The target is a HEAT repeat domain-containing protein from Streptomycetaceae.

Target sequence: MGTILKGMSRVRWHELTHAYGSAEGVPGRLSRVAWGDAVTSASALSDLGLWLGELSVFDATAEAVPFLWDLAVSDSVASRSGVIQLLRTILEQANPPRLDVQYAAHRAVLDGRSLADRLAGDGDVAVQTLAQDLVAAIDNHVCKACRPA

Starting binder sequence: NPEDEGLPPGEREHRRRKRARLIPLLKQKLAVIMKQIQLGEEGADPAVLHALFREWDRLDVPYQAVANA

Computed backbone of the complex, before any changes:
Amino acid sequence: MGTILKGMSRVRWHELTHAYGSAEGVPGRLSRVAWGDAVTSASALSDLGLWLGELSVFDATAEAVPFLWDLAVSDSVASRSGVIQLLRTILEQANPPRLDVQYAAHRAVLDGRSLADRLAGDGDVAVQTLAQDLVAAIDNHVCKACRPA
Amino acid sequence: NPEDEGLPPGEREHRRRKRARLIPLLKQKLAVIMKQIQLGEEGADPAVLHALFREWDRLDVPYQAVANA
Repeated sequence: MGTILKGMSRVRWHELTHAYGSAEGVPGRLSRVAWGDAVTSASALSDLGLWLGELSVFDATAEAVPFLWDLAVSDSVASRSGVIQLLRTILEQANPPRLDVQYAAHRAVLDGRSLADRLAGDGDVAVQTLAQDLVAAIDNHVCKACRPA
Repeated sequence: NPEDEGLPPGEREHRRRKRARLIPLLKQKLAVIMKQIQLGEEGADPAVLHALFREWDRLDVPYQAVANA
């Protein structure tokens, strides 16, 4: 019984960057995914995808991932399958400006392995299927930033 | 502010004035998000939650106007 999106106000989003500039809009989009109806949630998630993972990963991406995990595991979230898809998109994105940015974003997704495994047994078939794909992507993840020493 | 280092004096002053106008709006936008999270966890009526989405959007208008000036 945790507070969804707990700690979001402690991140200085306006000092972080996403694909189109300042990340100040990210918390508003995360909130819409959490509490919006299906249309509002899907629209917000589309923006988050474009900003955080579909073109590249950014310092805002790594900060957002823990909140994306919160949304993915919340039964009340309308777009859970889309959130799982975004987590995979972030993990598979290898076009960052810097390897430390890529590492931070990928590490944040990899750290949720146990949550992905739980979702792979979810009763919702779309969630279950996408989570199984995400578990496989996590287990097989190899990239320049995350290579073992 | 480290981000202003190397900028011409006029551009440094412009950025400082812009930040001074943006910060109160960011705080208000964040306060709306925090209230939305609190009320959502308390099971508030969807209409109340959607009104908070609209309030954030209302605050974003002057925010973007300043940000793009």

All structures and binding effects here are computed predictions, so experiments might show something different.

Gly40Glu in the starting binder: keep or toss, binding-wise?

Toss; predicted binding worsens. Gly40, in the binder's first helix, only grazes the target's Trp35, and with glutamate there the binder has no reliable placement on the target. A long, charged side chain may be hard to fit so near the tryptophan ring. The starting design remains the parent, the best design so far and the basis for each new substitution.

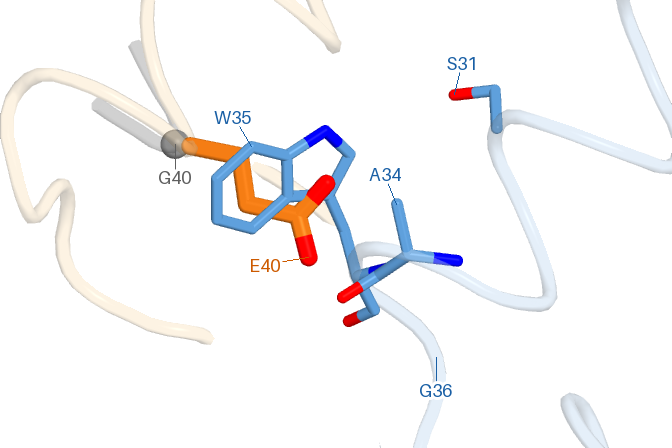
Gly40Glu overlaid on the parent's pose, with the old residue in gray, the new one in orange and target residues Ser31, Ala34, Trp35 and Gly36 in blue. These views use one predicted model apiece and draw its polar contacts as dashes; the description keeps to bonds found in a majority of the models.

Does Phe53Tyr leave the binder's affinity intact?

No, predicted affinity drops. Phe53, in the binder's second helix, nestles against the target's Arg32, Trp35, Gly36 and Thr40, and its backbone hydrogen-bonds to Arg32. The tyrosine variant yields no trustworthy complex. Tyrosine adds only a hydroxyl, which suggests that this site lacks either the room or a polar partner for one.

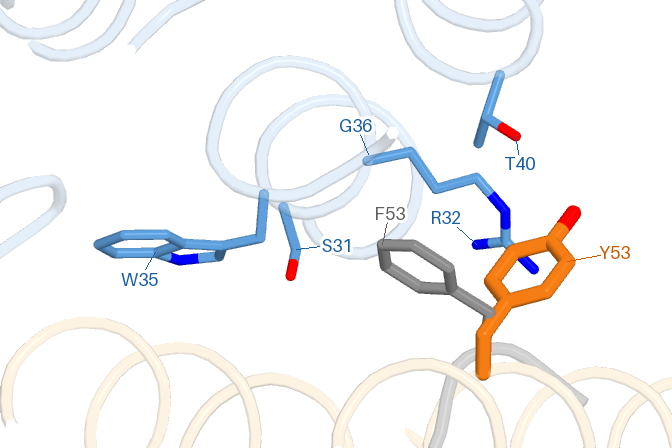
Phe53Tyr overlaid on the parent's pose, beside target residues Arg32, Trp35, Gly36 and Thr40.

Please excuse the basic question, but what does Glu41Leu do to affinity for the target?

Reduces it, in the prediction. Glu41, in the binder's first helix, lies against the target's Thr3 and Trp35 and hydrogen-bonds to the backbone of Ile4. How the leucine variant sits is uncertain. Leucine offers nonpolar surface, but its side chain cannot make that hydrogen bond, a likely reason for the loss.

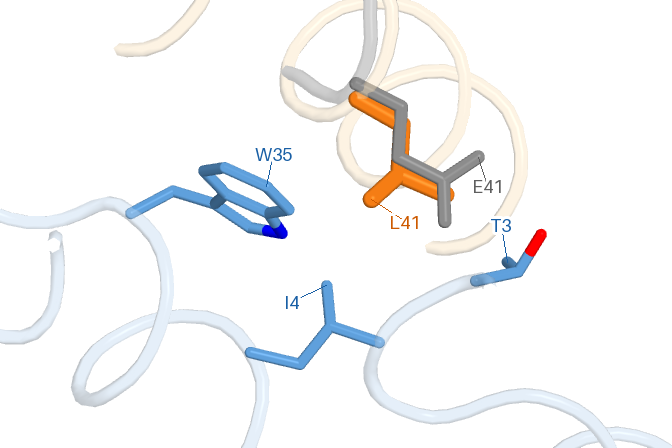
Glu41Leu overlaid on the parent's pose, with target residues Thr3, Ile4 and Trp35.

Would the binder bind better or worse after Phe53Leu?

Worse, the prediction says. The parent's ring rests among the target's Arg32, Trp35, Gly36 and Thr40, whereas the leucine variant finds no convincing way to dock. Leucine is hydrophobic too, so the site seems to call for phenylalanine's broad, flat shape as well.

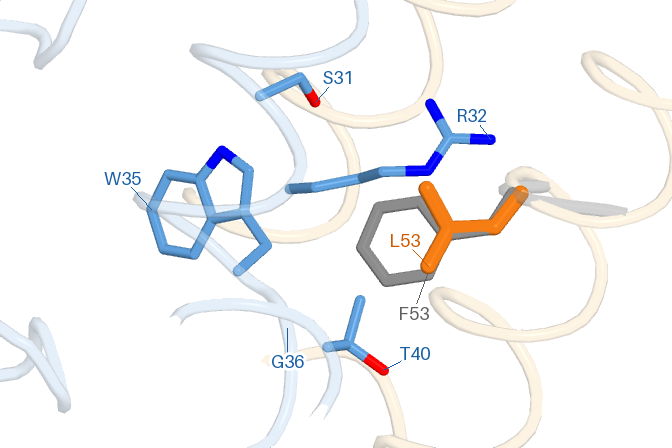
Phe53Leu overlaid on the parent's pose, among target residues Arg32, Trp35, Gly36 and Thr40.

Asp57Gly: keep or toss, as far as binding goes?

Toss; modelled binding weakens. Asp57, in the binder's second helix, forms a salt bridge with the target's Arg32, and with glycine the complex is poorly defined. Glycine removes the negative charge and tends to loosen helices, and either effect could contribute.

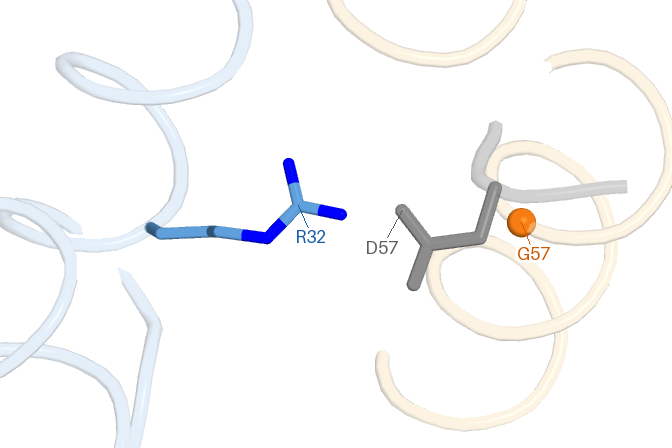
Asp57Gly overlaid on the parent's pose, opposite the target's Arg32.

Is the binder's affinity intact after Asp57Gln?

No, computed affinity falls, and no dependable bound arrangement emerges. Glutamine suits a helix and can form hydrogen bonds, but being neutral it cannot replace the salt bridge to the target's Arg32. Together with the glycine result, this points to charge as what matters. The starting design is still the parent.

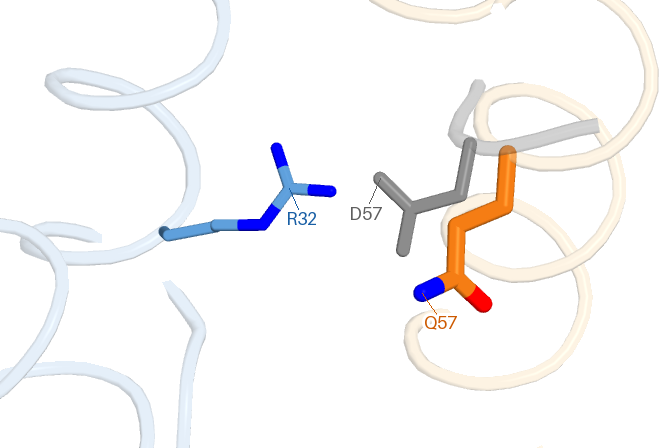
Asp57Gln overlaid on the parent's pose, next to the target's Arg32.

What does Met34Ala do to affinity for the target?

Raises it, according to the prediction. Met34, in the binder's first helix, leans on the target's Ser9, while alanine makes no lasting contact with the target. The binder's Leu30 also loses its contact with Ser9. Lost contacts alone do not explain a gain, though a smaller, helix-friendly residue may let the binder settle more comfortably. The Met34Ala variant becomes the parent.

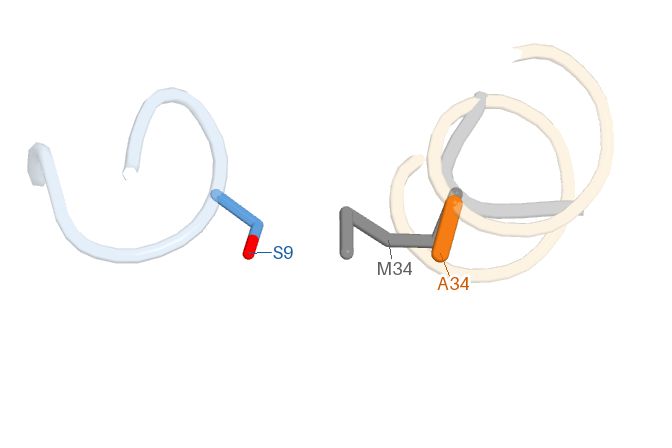
Met34Ala in close-up, with the target's Ser9.

Would this parent bind better or worse after Asp57Ile?

Far worse, by prediction. Isoleucine cannot form the salt bridge to the target's Arg32, and the variant's position on the target is unresolved. Like glycine and glutamine, it lacks the negative charge, which is probably the shared problem. Its branching close to the backbone may also strain the helix.

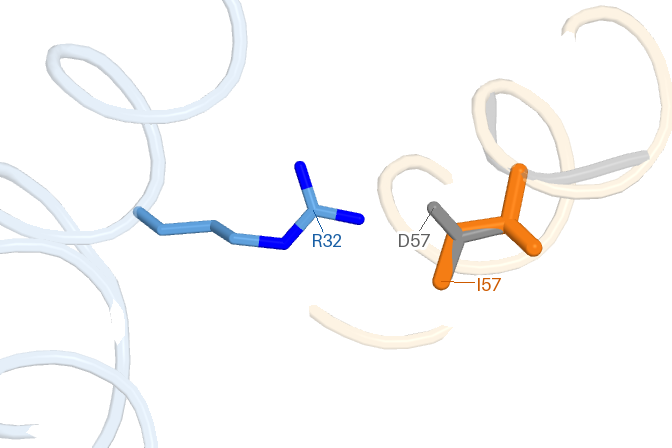
Asp57Ile overlaid on the parent's pose, facing the target's Arg32.

Leu30Trp: for binding, keep or toss?

Toss; binding is predicted to worsen. In the parent, Leu30 of the first helix only brushes the target's Pro27. Tryptophan reaches further, lying against the target's Met8, Ser9, Trp13 and Pro27. The wider contact does not account for the decline, but the bulky ring may disturb how the rest of the binder sits.

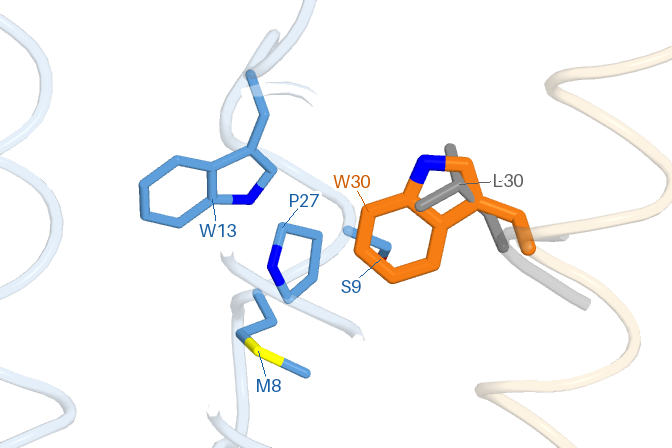
Leu30Trp with target residues Met8, Ser9, Trp13 and Pro27.

Does Ile37Tyr leave binding affinity intact?

No, modelled affinity drops sharply. Ile37, in the binder's first helix, presses against the target's Trp35, and the tyrosine variant cannot be placed with any certainty. A compact hydrocarbon side chain suits a tryptophan surface, and a longer ring with a polar tip is plausibly too big for the space.

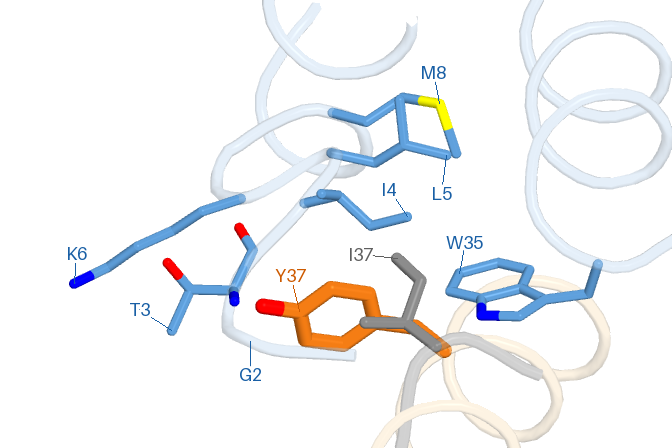
Ile37Tyr with the target's stretch from Gly2 to Lys6, along with its Met8 and Trp35.

A basic question, perhaps, but what does Leu49Ile do to affinity?

Raises it greatly, in the prediction. Position 49, in the binder's second helix, touches the target's Trp35 both before and after, so the contacts leave this large gain unexplained. The two side chains are the same size and branch at different points, and isoleucine may simply fit the ring better. Leu49Ile joins Met34Ala in the parent.

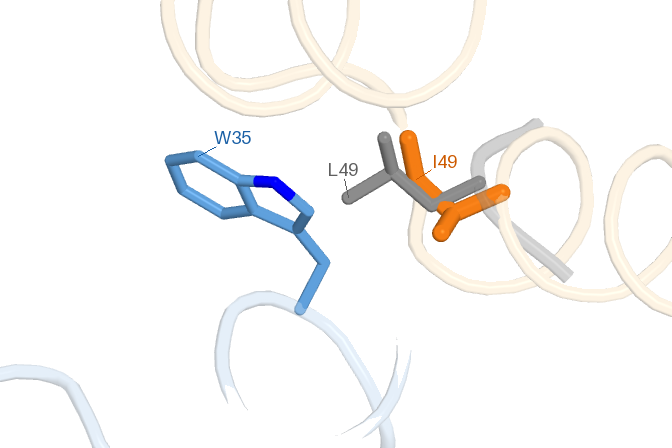
Leu49Ile beside the target's Trp35.

With Ala34 and Ile49 in place, would the binder bind better or worse after Phe53Leu?

Much worse, as computed. In this parent, Phe53 meets the target's Ser31, Arg32, Trp35, Gly36 and Thr40. Leucine retains only the packing against Arg32, and the hydrogen bond from its backbone is lost. Elsewhere, the binder's Ile33 gains contact with the target's Ser9, and the binder's His50 with the target's Trp35, evidently without making up the difference. As in the earlier round, leucine seems unable to cover the surface that the ring does.

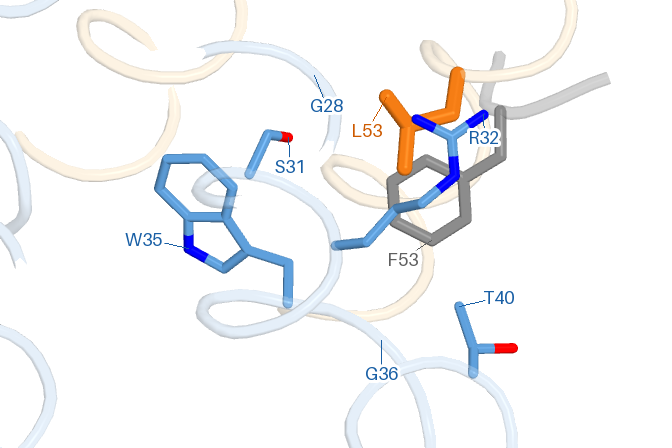
Phe53Leu with target residues Ser31, Arg32, Trp35, Gly36 and Thr40.

Tyr63Phe: keep or toss, binding-wise?

Toss; predicted binding worsens greatly. Tyr63, in the binder's second helix, rests against the target's Glu24, and so does phenylalanine, so the contacts offer no explanation. One possibility is that tyrosine's hydroxyl suits the polar surroundings of a glutamate better than a bare ring does.

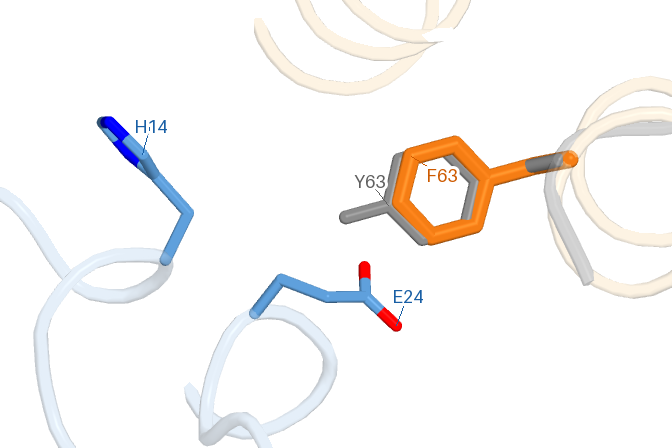
Tyr63Phe with the target's His14 and Glu24.

Does the binder's affinity stay intact with Lys29Val?

No, it is expected to fall steeply. Lys29, in the binder's first helix, forms a salt bridge with the target's Glu24, and the valine variant has no well-defined binding mode. Valine is short and uncharged, so it cannot make that pairing. The binder's Asp60 also lies near Glu24, and the lysine may help offset the repulsion between those acids.

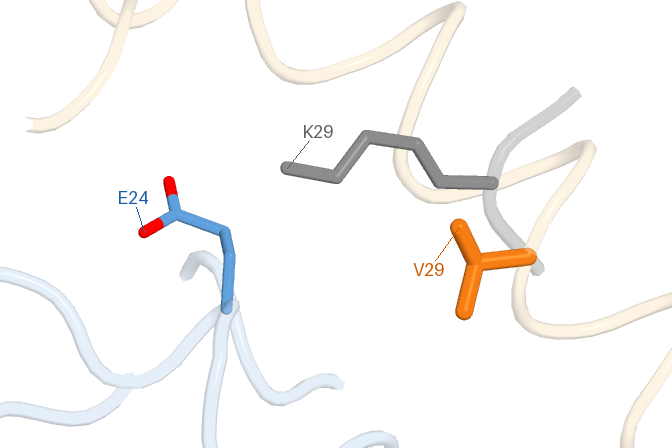
Lys29Val with the target's Glu24.

And what does Glu41Lys do to affinity for the target?

Reduces it by a wide margin, in the model. Lysine keeps the glutamate's contact with the target's Thr3 but loses the hydrogen bond to the backbone of Ile4. Glutamate can accept a hydrogen bond from a backbone NH, which neither a lysine nor a leucine side chain can do. That would account for both results at this position.

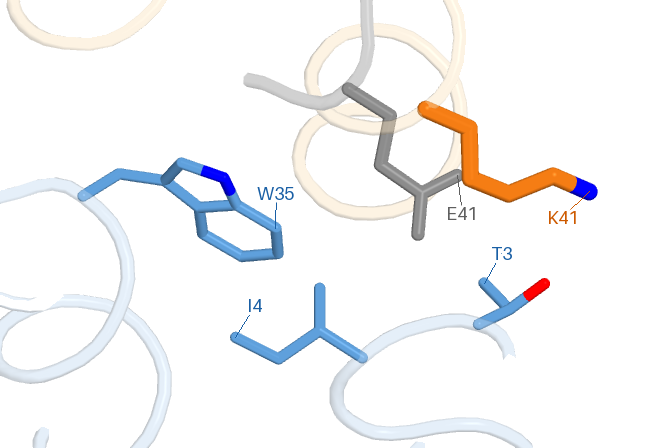
Glu41Lys with target residues Thr3, Ile4 and Trp35.

Would binding be better or worse after Ile33Val?

Better, the prediction says. Ile33, in the binder's first helix, sits against the target's Pro27 and Gly28, while the shorter valine touches only Pro27. Glycine leaves the target's helix backbone exposed here, so a smaller hydrophobic side chain may let the helices lie together more easily. Ile33Val is carried forward.

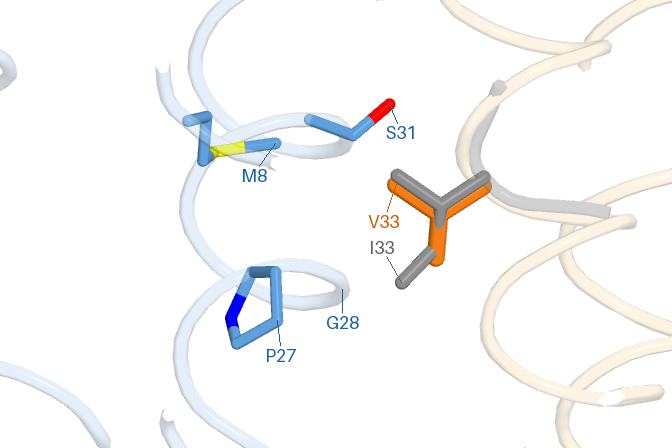
Ile33Val with target residues Met8, Pro27, Gly28 and Ser31.

Which design ranks best overall?

The one combining Ile33Val, Met34Ala and Leu49Ile, which is predicted to bind far better than the starting design.

Its sequence: NPEDEGLPPGEREHRRRKRARLIPLLKQKLAVVAKQIQLGEEGADPAVIHALFREWDRLDVPYQAVANA

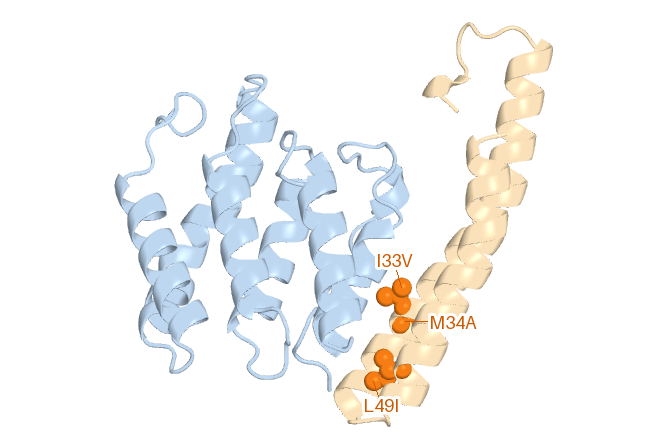
The whole final complex, with the target in pale blue, the binder in pale orange and the side chains from Ile33Val, Met34Ala and Leu49Ile as orange spheres.

What does this target want from a binder?

The predictions favor closely fitted hydrophobic side chains around the target's Trp35, supplied by the binder's Ile37, Ile49 and Phe53. Shape appears to matter, since isoleucine outranks leucine at position 49, and phenylalanine outranks both leucine and tyrosine at 53. Along the binder's first helix they favor modest sizes: leucine over tryptophan at 30, valine at 33, alanine at 34 and glycine at 40.

Around that core, they favor matched polar partners. The binder's Asp57 pairs with the target's Arg32, its Lys29 and Tyr63 meet the target's Glu24, and its Glu41 hydrogen-bonds to the target's Ile4 backbone. The final model also has hydrogen bonds from the binder's Gln36, His50 and Gln64 to the target's Ser31, Asp37 backbone and Glu24, respectively, though no round tests them.

The changes to avoid in the binder, on these predictions, are removing the charge at 29, 41 or 57, adding bulk at 30, 37 or 40, and exchanging phenylalanine and tyrosine at 53 or 63. More contact is not reliably better here: each favored substitution trims or reshapes a hydrophobic side chain.